Student: The problem at this site is mixed chemistry. Acidic Glu51, Asp63 and Glu64 lie close to basic Lys6, Arg45 and Lys60, and between them runs a greasy stretch of Phe52, Ile68, Pro69 and Pro70. A binder has to pair the charges and also cover the grease. The target is the molybdopterin synthase sulfur carrier subunit from Armatimonadota, a small protein that carries sulfur for molybdenum cofactor synthesis.
Target sequence: MTFEVKLFAYLREEHGDSVVVDSSPTAEALLERLYSMGIDTSACRLAVNQEFVEPSFAIKEGDELAVIPPVSGG
The binder is an antibody Fv, with a heavy and a light chain.
Starting binder, heavy then light: VH: EVQLVQSGAEVKEPGSSVKVSCKASGGSISNFSISWVRQAPGQGLEWMGVIFPLFGYTNYAQKFQGRVTITADESTTTVYMELSSLRSDDTALYYCARNPRKPREDEDSKKDKNPWGQGTLVTVSS VL: AIRMTQSPSSLSASVGDRVTITCRASQSISSYLNWYQQKPGKAPKVLIYGASSLQSGVPSRFSGSGSGTDFTLTISRLQPEDFATYYCQQYNFEWGSFGGGTKVEIK

Predicted structure:
Amino acid sequence: MTFEVKLFAYLREEHGDSVVVDSSPTAEALLERLYSMGIDTSACRLAVNQEFVEPSFAIKEGDELAVIPPVSGG
Amino acid sequence: EVQLVQSGAEVKEPGSSVKVSCKASGGSISNFSISWVRQAPGQGLEWMGVIFPLFGYTNYAQKFQGRVTITADESTTTVYMELSSLRSDDTALYYCARNPRKPREDEDSKKDKNPWGQGTLVTVSS
Amino acid sequence: AIRMTQSPSSLSASVGDRVTITCRASQSISSYLNWYQQKPGKAPKVLIYGASSLQSGVPSRFSGSGSGTDFTLTISRLQPEDFATYYCQQYNFEWGSFGGGTKVEIK
Repeated sequence: MTFEVKLFAYLREEHGDSVVVDSSPTAEALLERLYSMGIDTSACRLAVNQEFVEPSFAIKEGDELAVIPPVSGG
Repeated sequence: EVQLVQSGAEVKEPGSSVKVSCKASGGSISNFSISWVRQAPGQGLEWMGVIFPLFGYTNYAQKFQGRVTITADESTTTVYMELSSLRSDDTALYYCARNPRKPREDEDSKKDKNPWGQGTLVTVSS
Repeated sequence: AIRMTQSPSSLSASVGDRVTITCRASQSISSYLNWYQQKPGKAPKVLIYGASSLQSGVPSRFSGSGSGTDFTLTISRLQPEDFATYYCQQYNFEWGSFGGGTKVEIK
């Protein structure tokens, strides 16, 4: 499936406001796919429709996706 | 299900700080984002910042950068907003609010509740 | 920061009118825009999520459209309970700047 994913903080600065990615439709698979593309999601969480989700969460077409990085220095 | 209850009204001197609390009841705050929004008398809504409590991730409106601090305490299910260096134009009703969620077909429609706190009036004396 | 320009700032209308409120973002926000209704003395309430998704319990006479920079809230047949102030809010950057609001008053 093809997803558009919002990026924030240092990810946005490095890779832009959003990225389009093809992956299996789970939160875990999406994060792993982004990592393989050079976007360091290793310490990040996926938010779906403004809410954090578990790794196995089934993503659907129309879901709003954001990768939330950890608090920098904080 | 989740309700947001804020601390009471405050009267402050110019140059001081205020810390407003926003306690969630009926559920955890870990998974969703909380915004702080203020409204001066007779004025529009003004977004101040957001916190994602799970990470402590915060982001602040440029206008408030350096004066506002938003924190969370998961053990008490409470979010705080502290605004420093107060001046008379900071007089406003301060709200905490869960950010809106997109309705989703496979979710209970009752889960799309987007609670706002009752508001906390902060008056900065002239 | 994203500036949100909402127009008109106020309007007068009669029951049954079609009302259109616009919101313009200073740069593209994709479809990451919400619409709120606020009545005097009350907290705002979400009407539309993500430019066009109607929230549960919101009457179907409300609709939203647009993407990129230009967004519209439409009330197809204004009812007495719709006299309120309406705000747009972007959530693409920083989660939150609001438009200046549109007060809808009875003519």

Tutor: Number each chain sequentially from its first residue. Keep in mind that both the structures and the binding outcomes here are computed from models of the complex; nothing is measured. In the starting model, the heavy chain's second variable loop, CDR-H2, covers the grease, its long CDR-H3 supplies most of the charges, and the light chain reaches Lys6, Arg12 and Glu64. Each round changes one or two residues of the current template, and the result replaces the template only if it is predicted to bind better.

Student: How would heavy Phe32Gln with light Tyr91Asn change the binder's engagement with the target?

Tutor: It is predicted to weaken engagement, so the template stays. Heavy Phe32, in CDR-H1, makes only marginal contact with the target's Gln50. Light Tyr91, in CDR-L3, does more: its backbone hydrogen-bonds to Lys6, while its side chain hydrogen-bonds to Glu64 and lies against it. With both mutations, the model can't place either new residue reliably. Asparagine lacks tyrosine's aromatic ring, which may matter, but the pair can't be separated.

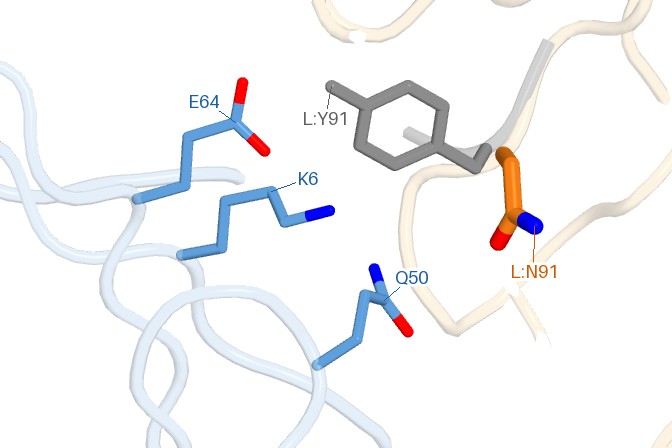
Light Tyr91Asn laid onto the earlier design's pose, with the old side chain gray, the new one orange, and the target's Lys6, Gln50 and Glu64 blue. Throughout, dashed lines are the polar contacts of just the one model drawn; the text follows the consensus of the predictions, so the two can differ.

Student: Does heavy Lys102Arg with light Tyr32Arg reduce how well the binder is expected to hold onto the target?

Tutor: Yes, the predicted hold is greatly reduced, and the template is kept. Heavy Lys102, in CDR-H3, sits against the target's Asn49 and Glu64 and hydrogen-bonds to the backbone of Gly62. Light Tyr32, in CDR-L1, rests on Lys6 and Glu64. Neither arginine gets a dependable position. One possible reason is that light Arg32 brings positive charge near Lys6, though heavy Lys102Arg may share the blame.

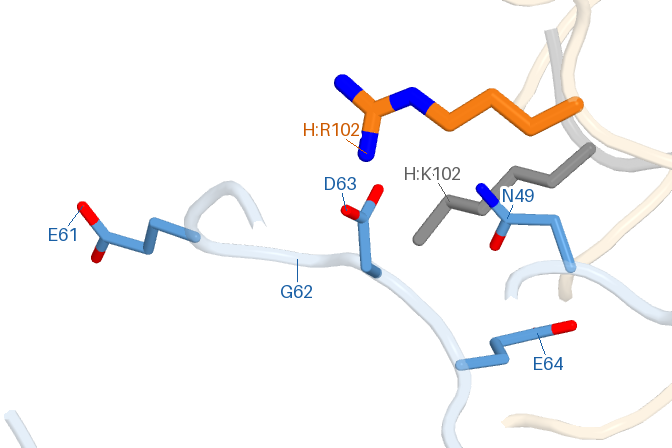
Heavy Lys102Arg, with the target's Asn49, Glu61, Gly62, Asp63 and Glu64.

Student: Up, down, or flat: predicted binding after heavy Tyr57Thr?

Tutor: Flat, or close to it, so this mutation isn't carried forward. Tyr57, in CDR-H2, covers the target's Ile68 and Pro69. Threonine still touches Ile68 and swaps its packing on Pro69 for a hydrogen bond to that residue's backbone. That exchange may be why the smaller side chain costs so little. Elsewhere, heavy Phe52 gains contact with Phe8 and heavy Arg101 with Asn49, while heavy Lys102 loses Glu64.

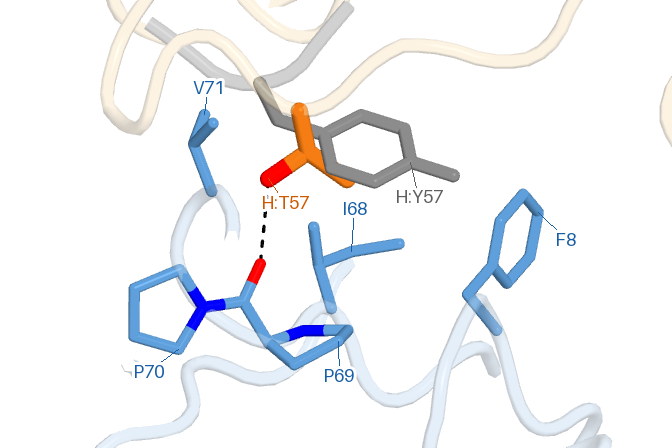
Heavy Tyr57Thr, with the target's Phe8, Ile68, Pro69, Pro70 and Val71.

Student: How would heavy Phe55Ile with light Phe93Gln change the binder's engagement with the target?

Tutor: It leaves predicted engagement about unchanged, and the template stands. Heavy Phe55, in CDR-H2, covers the target's Cys44, Arg45, Phe52 and Pro70. Isoleucine gives up Cys44 and Arg45 but keeps Phe52 and Pro70 and adds Ile68 and Pro69. It is still greasy, which probably suits this patch. Light Phe93, in CDR-L3, lies on Asp17, and glutamine hydrogen-bonds to it instead. Either mutation could be masking an effect of the other.

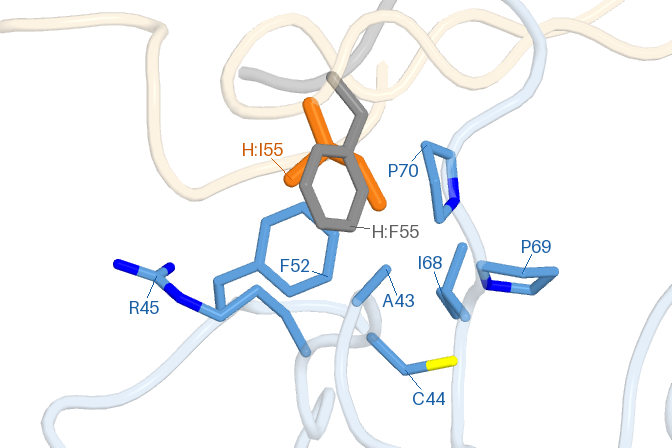
Heavy Phe55Ile, with the target's Ala43, Cys44, Arg45, Phe52, Ile68, Pro69 and Pro70.

Student: Does heavy Arg101Tyr with heavy Asp106Trp reduce how well the binder is expected to hold onto the target?

Tutor: Yes, by a large margin in the prediction, so neither is kept. Both residues are in CDR-H3 and both form salt bridges, Arg101 with the target's Glu51 and Asp106 with Lys60. The replacements are uncharged aromatics, and the model settles neither against the target. Losing two charge pairs at once is a plausible reason, but the round can't say which loss matters more.

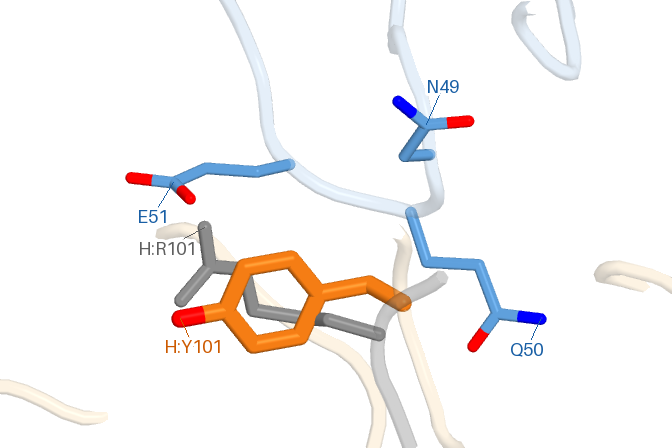
Heavy Arg101Tyr, with the target's Asn49, Gln50 and Glu51.

Student: Up, down, or flat: predicted binding after heavy Phe52Trp?

Tutor: Up, and Trp52 joins the template. In CDR-H2, Phe52 lies on the target's Phe52 and Ile68. Tryptophan keeps both and extends to Ala47 and Gln50, while light Trp95 loses its contact with Phe8. Because this is a single mutation, the predicted gain belongs to it. The likely reason is tryptophan's larger aromatic surface, which covers more of the target.

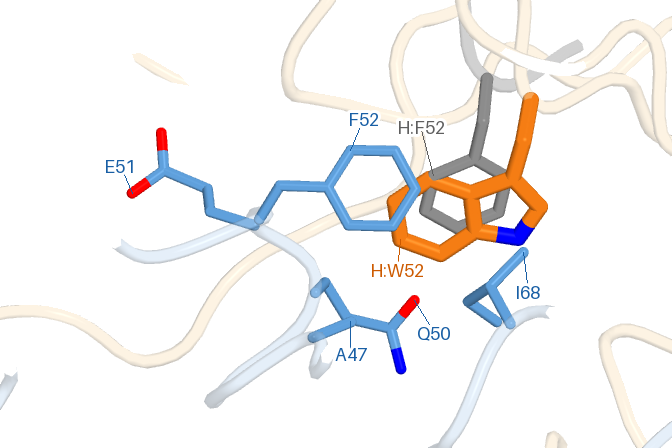
Heavy Phe52Trp, with the target's Ala47, Gln50, Glu51, Phe52 and Ile68.

Student: How would heavy Arg98Gly with light Tyr91Asp change the binder's engagement with the target?

Tutor: It is predicted to weaken engagement severely, and the Trp52 template remains. Arg98, in CDR-H3, forms a salt bridge with the target's Glu51, and glycine has no side chain to replace it. Light Tyr91 hydrogen-bonds to Glu64 and packs against it, whereas aspartate would put a second negative charge there. Neither new residue is placed with any certainty. Both changes look unfavorable on charge, but they are tested only together.

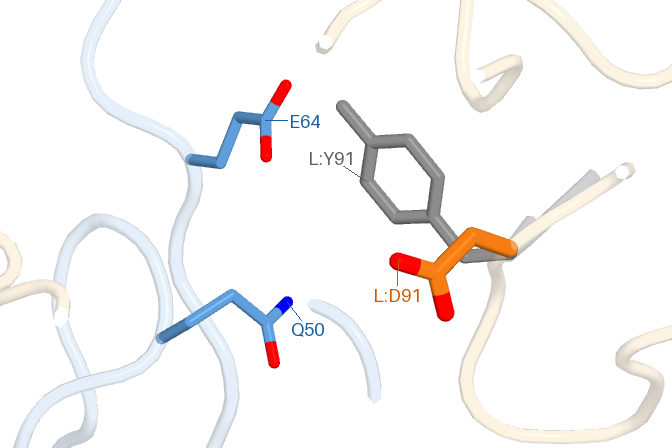
Light Tyr91Asp laid onto the earlier design's pose, with the target's Gln50 and Glu64.

Student: Does heavy Asn31Thr with heavy Ser33Gln reduce how well the binder is expected to hold onto the target?

Tutor: Yes, the hold is predicted to be weaker, so the template is unchanged. The contacts don't show why. In CDR-H1, Thr31 keeps everything Asn31 has: a backbone-to-backbone hydrogen bond with the target's Phe52 and packing on that residue. Ser33 only grazes Gln50, and glutamine there even gains a hydrogen bond to it. An added contact is no guarantee of a better prediction.

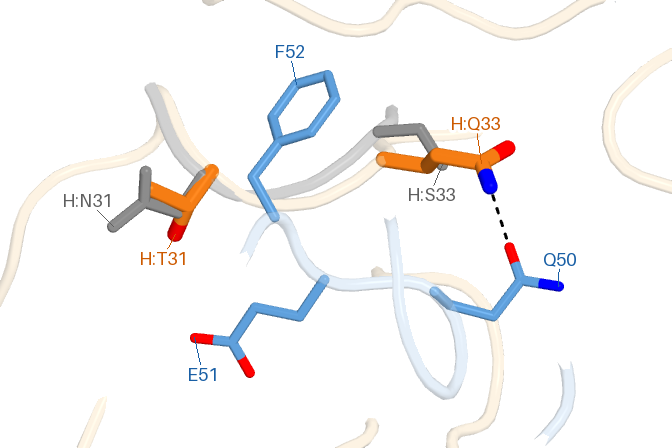
Heavy Asn31Thr and Ser33Gln, with the target's Gln50, Glu51 and Phe52.

Student: Up, down, or flat: predicted binding after heavy Phe32Arg with light Asn92Asp?

Tutor: Up, by a large margin, and both mutations enter the template. Heavy Phe32 has little to do beside the target's Gln50, while Arg32 lies against Glu51. Light Asn92, in CDR-L3, offers Lys6 a backbone hydrogen bond; Asp92 forms a salt bridge with it. Each new charge faces its opposite, which probably helps. Around Glu51 the partners also shift, as heavy Lys111 gains a salt bridge and heavy Arg98 loses its own. The credit stays shared between the two.

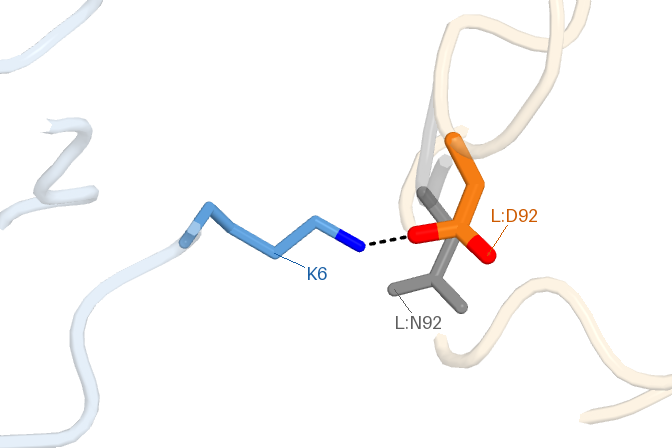
Light Asn92Asp, with the target's Lys6.

Student: How would heavy Arg101Gln change the binder's engagement with the target?

Tutor: It is predicted to weaken engagement, so Arg101 stays. Arginine forms a salt bridge with the target's Glu51, and glutamine manages only a hydrogen bond. The loss of positive charge beside an acid is the likely reason. The rest of CDR-H3 loosens too: Lys102 loses its packing on Glu64, and Arg104 loses Phe57 and its hydrogen bond to the backbone of Ala58.

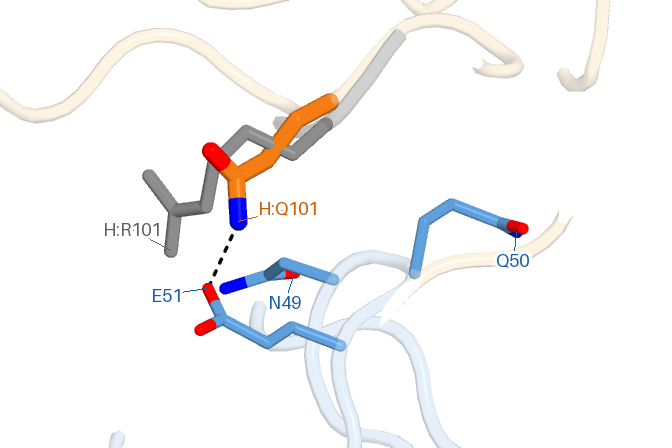
Heavy Arg101Gln, with the target's Asn49, Gln50 and Glu51.

Student: Does heavy Arg32Lys reduce how well the binder is expected to hold onto the target?

Tutor: Yes, greatly, according to the prediction, and Arg32 is kept. The charge is the same, and Lys32 even forms a salt bridge with the target's Glu51 where Arg32 only packs. Heavy Arg98 regains its salt bridge to Glu51, Ser33 hydrogen-bonds to Gln50, and Trp52 touches Glu51. Against that, heavy Lys111 loses its salt bridge to Glu51, and light Tyr49 loses its hydrogen bond and packing on Glu64. These contacts don't clearly account for so large a drop.

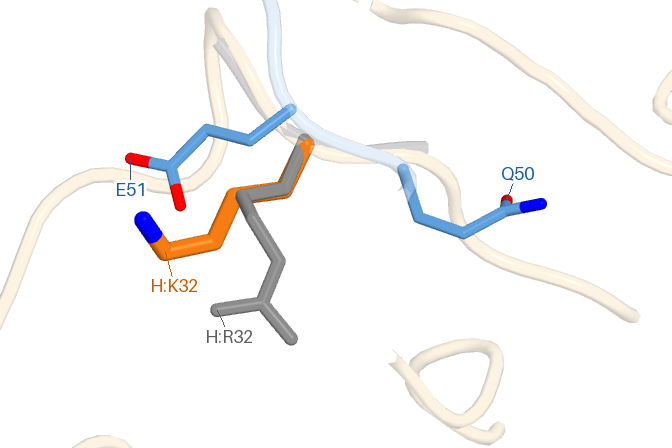
Heavy Arg32Lys, with the target's Gln50 and Glu51.

Student: Up, down, or flat: predicted binding after heavy Ser33Ala with light Phe93Leu?

Tutor: Down, so neither is carried forward. Heavy Ala33 grazes the target's Gln50 just as Ser33 does. Light Leu93 stays on Asp17 and adds a backbone hydrogen bond to Arg12. Heavy Tyr57 also gains Phe8, and light Tyr91 gains a backbone hydrogen bond to Lys6. The one listed loss is heavy Lys111's salt bridge with Glu51, which may contribute, but the cause isn't clear.

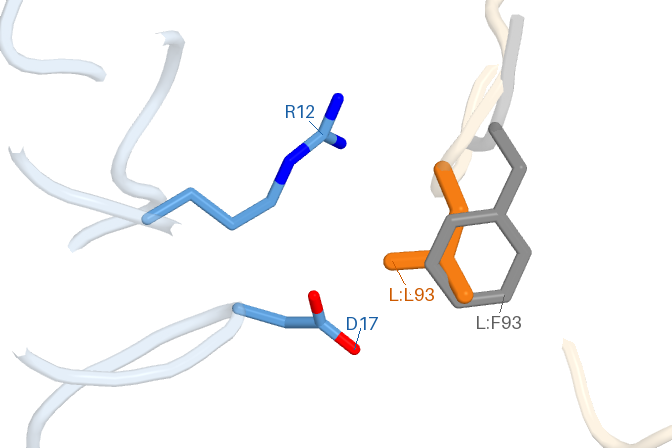
Light Phe93Leu, with the target's Arg12 and Asp17.

Student: How would heavy Arg101Lys with heavy Lys102Thr change the binder's engagement with the target?

Tutor: It is predicted to weaken engagement by a large margin, and the template holds. Lys101 keeps the salt bridge with the target's Glu51 and packs on it too. Thr102 keeps its backbone-to-backbone hydrogen bond with Asn49 and its packing on Asn49 and Glu64, but trades the side-chain hydrogen bond to Gly62's backbone for one to Glu64. Threonine also removes a positive charge near that acid, a possible reason. Heavy Lys111's salt bridge to Glu51 and light Tyr49's hydrogen bond to Glu64 vanish as well.

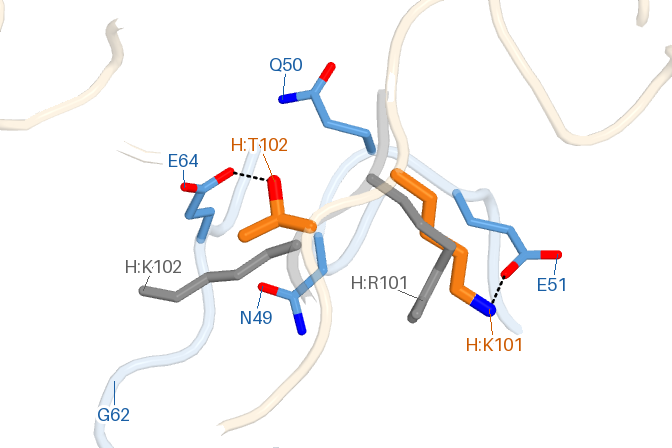
Heavy Arg101Lys and Lys102Thr, with the target's Asn49, Gln50, Glu51, Gly62 and Glu64.

Student: Does heavy Tyr57Lys reduce how well the binder is expected to hold onto the target?

Tutor: Yes, the predicted hold is reduced, and Tyr57 remains. In this template, tyrosine covers the target's Ile68, Pro69 and Val71; lysine keeps only Ile68. A charged side chain is probably a poor match for that greasy strip. Uncharged threonine, tried here earlier, costs little.

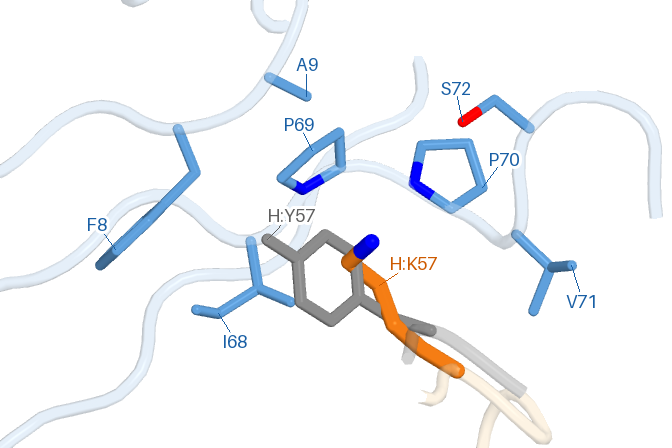
Heavy Tyr57Lys, with the target's Phe8, Ala9, Ile68, Pro69, Pro70, Val71 and Ser72.

Student: Up, down, or flat: predicted binding after heavy Ser30Thr with heavy Trp52Val?

Tutor: Down, and far down, so Trp52 stays. Trp52 covers the target's Ala47, Gln50 and Phe52, but valine reaches only Phe52. That loss of aromatic surface is the likelier cause, since Ser30 merely grazes Phe52 and Thr30 has no lasting contact. Still, the two are tested together. Heavy Lys111's salt bridge to Glu51 also goes, and a new hydrogen bond from heavy Asn31 to Glu51 doesn't rescue the prediction.

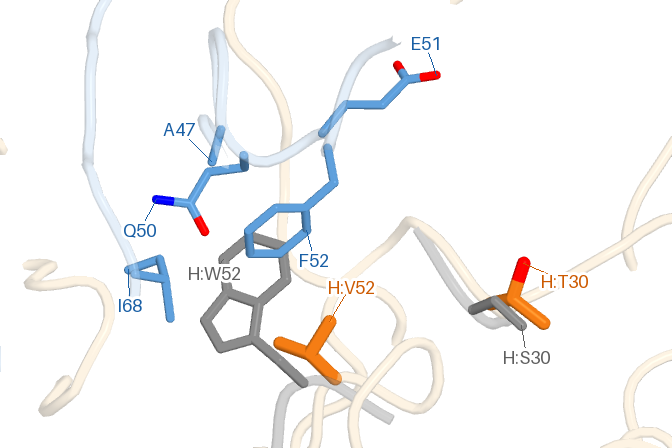
Heavy Trp52Val and Ser30Thr, with the target's Ala47, Gln50, Glu51, Phe52 and Ile68.

Student: How would heavy Leu54Phe with light Phe93Leu change the binder's engagement with the target?

Tutor: It is predicted to strengthen engagement, and both become part of the template. Heavy Leu54, in CDR-H2, packs on the target's Phe52, yet Phe54 makes no lasting contact of its own. Light Leu93 keeps Asp17, packs on Arg12 and adds a backbone hydrogen bond to it, while heavy Trp52 gains Glu51. The new contacts favor Leu93 as the contributor, but the same mutation sits in a losing pair with Ser33Ala, so its own effect is unsettled.

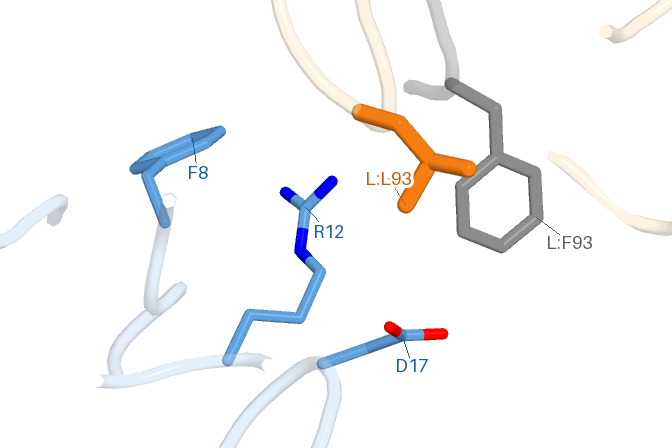
Light Phe93Leu, with the target's Phe8, Arg12 and Asp17.

Student: Does heavy Tyr57Trp with light Tyr32Trp reduce how well the binder is expected to hold onto the target?

Tutor: Yes, the hold is predicted to be weaker, and both tyrosines stay. Heavy Trp57 keeps the target's Ile68 and gains Ser72 but loses Phe8 and Pro69, so a bigger ring doesn't mean better cover here. Light Trp32 still lies on Lys6 and Glu64. Light Asp92 gains a salt bridge with Arg12, while light Leu93 loses its backbone hydrogen bond to that residue.

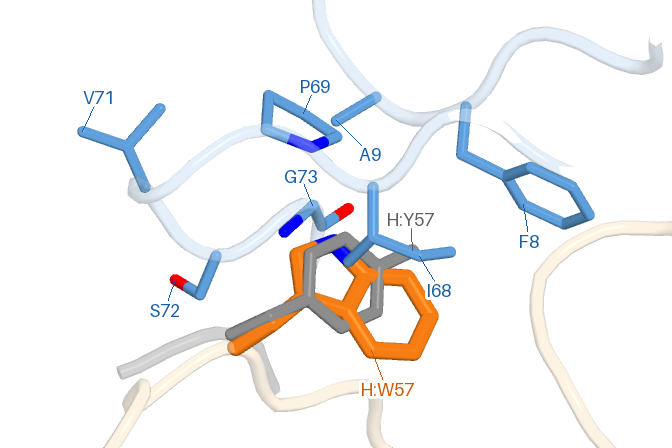
Heavy Tyr57Trp, with the target's Phe8, Ala9, Ile68, Pro69, Val71, Ser72 and Gly73.

Student: Which design is the best overall, then?

Tutor: It is the template from the Leu54Phe and Phe93Leu round. It carries heavy Phe32Arg, Phe52Trp and Leu54Phe with light Asn92Asp and Phe93Leu, and is predicted to bind far better than the start.
Final binder, heavy then light: VH: EVQLVQSGAEVKEPGSSVKVSCKASGGSISNRSISWVRQAPGQGLEWMGVIWPFFGYTNYAQKFQGRVTITADESTTTVYMELSSLRSDDTALYYCARNPRKPREDEDSKKDKNPWGQGTLVTVSS VL: AIRMTQSPSSLSASVGDRVTITCRASQSISSYLNWYQQKPGKAPKVLIYGASSLQSGVPSRFSGSGSGTDFTLTISRLQPEDFATYYCQQYDLEWGSFGGGTKVEIK

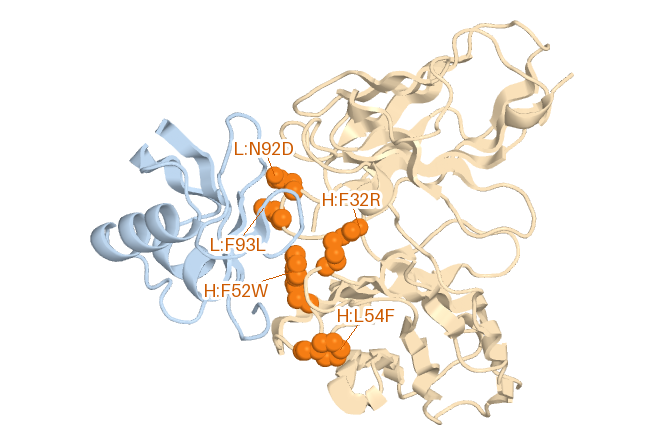
The whole final complex, with the target pale blue, the binder pale orange, and the side chains that differ from the start as orange spheres.

Student: What does this target want from a binder?

Tutor: On the greasy side, the predictions favor a broad aromatic at heavy 52: tryptophan beats phenylalanine on its own, and valine appears only in a badly losing pair. Heavy 57 wants an uncharged side chain that fits; tyrosine and threonine come out level, lysine is worse, and tryptophan loses in a pair. Heavy 55 seems to need grease more than a ring, since isoleucine is tolerated, though only in a paired test.

Student: And the charged side?

Tutor: Glu51 wants positive partners. Arginine at heavy 101 is favored over glutamine, and arginine at heavy 32 strongly over lysine, so matching the charge isn't enough. Heavy Lys102 serves Asn49, Gly62 and Glu64, and both pairs that replace it do far worse. Heavy Arg104 and Asp106 pair with Asp63 and Lys60; Arg104 is never changed, and Asp106 only within a pair. On the light chain, keep tyrosine at 91 beside Glu64, with aspartate at 92 near Lys6 and leucine at 93 by Arg12 and Asp17, remembering that all three rest on paired tests. What the predictions advise against is stripping charge from CDR-H3, putting charge on the greasy strip, or trusting one new contact to decide the outcome.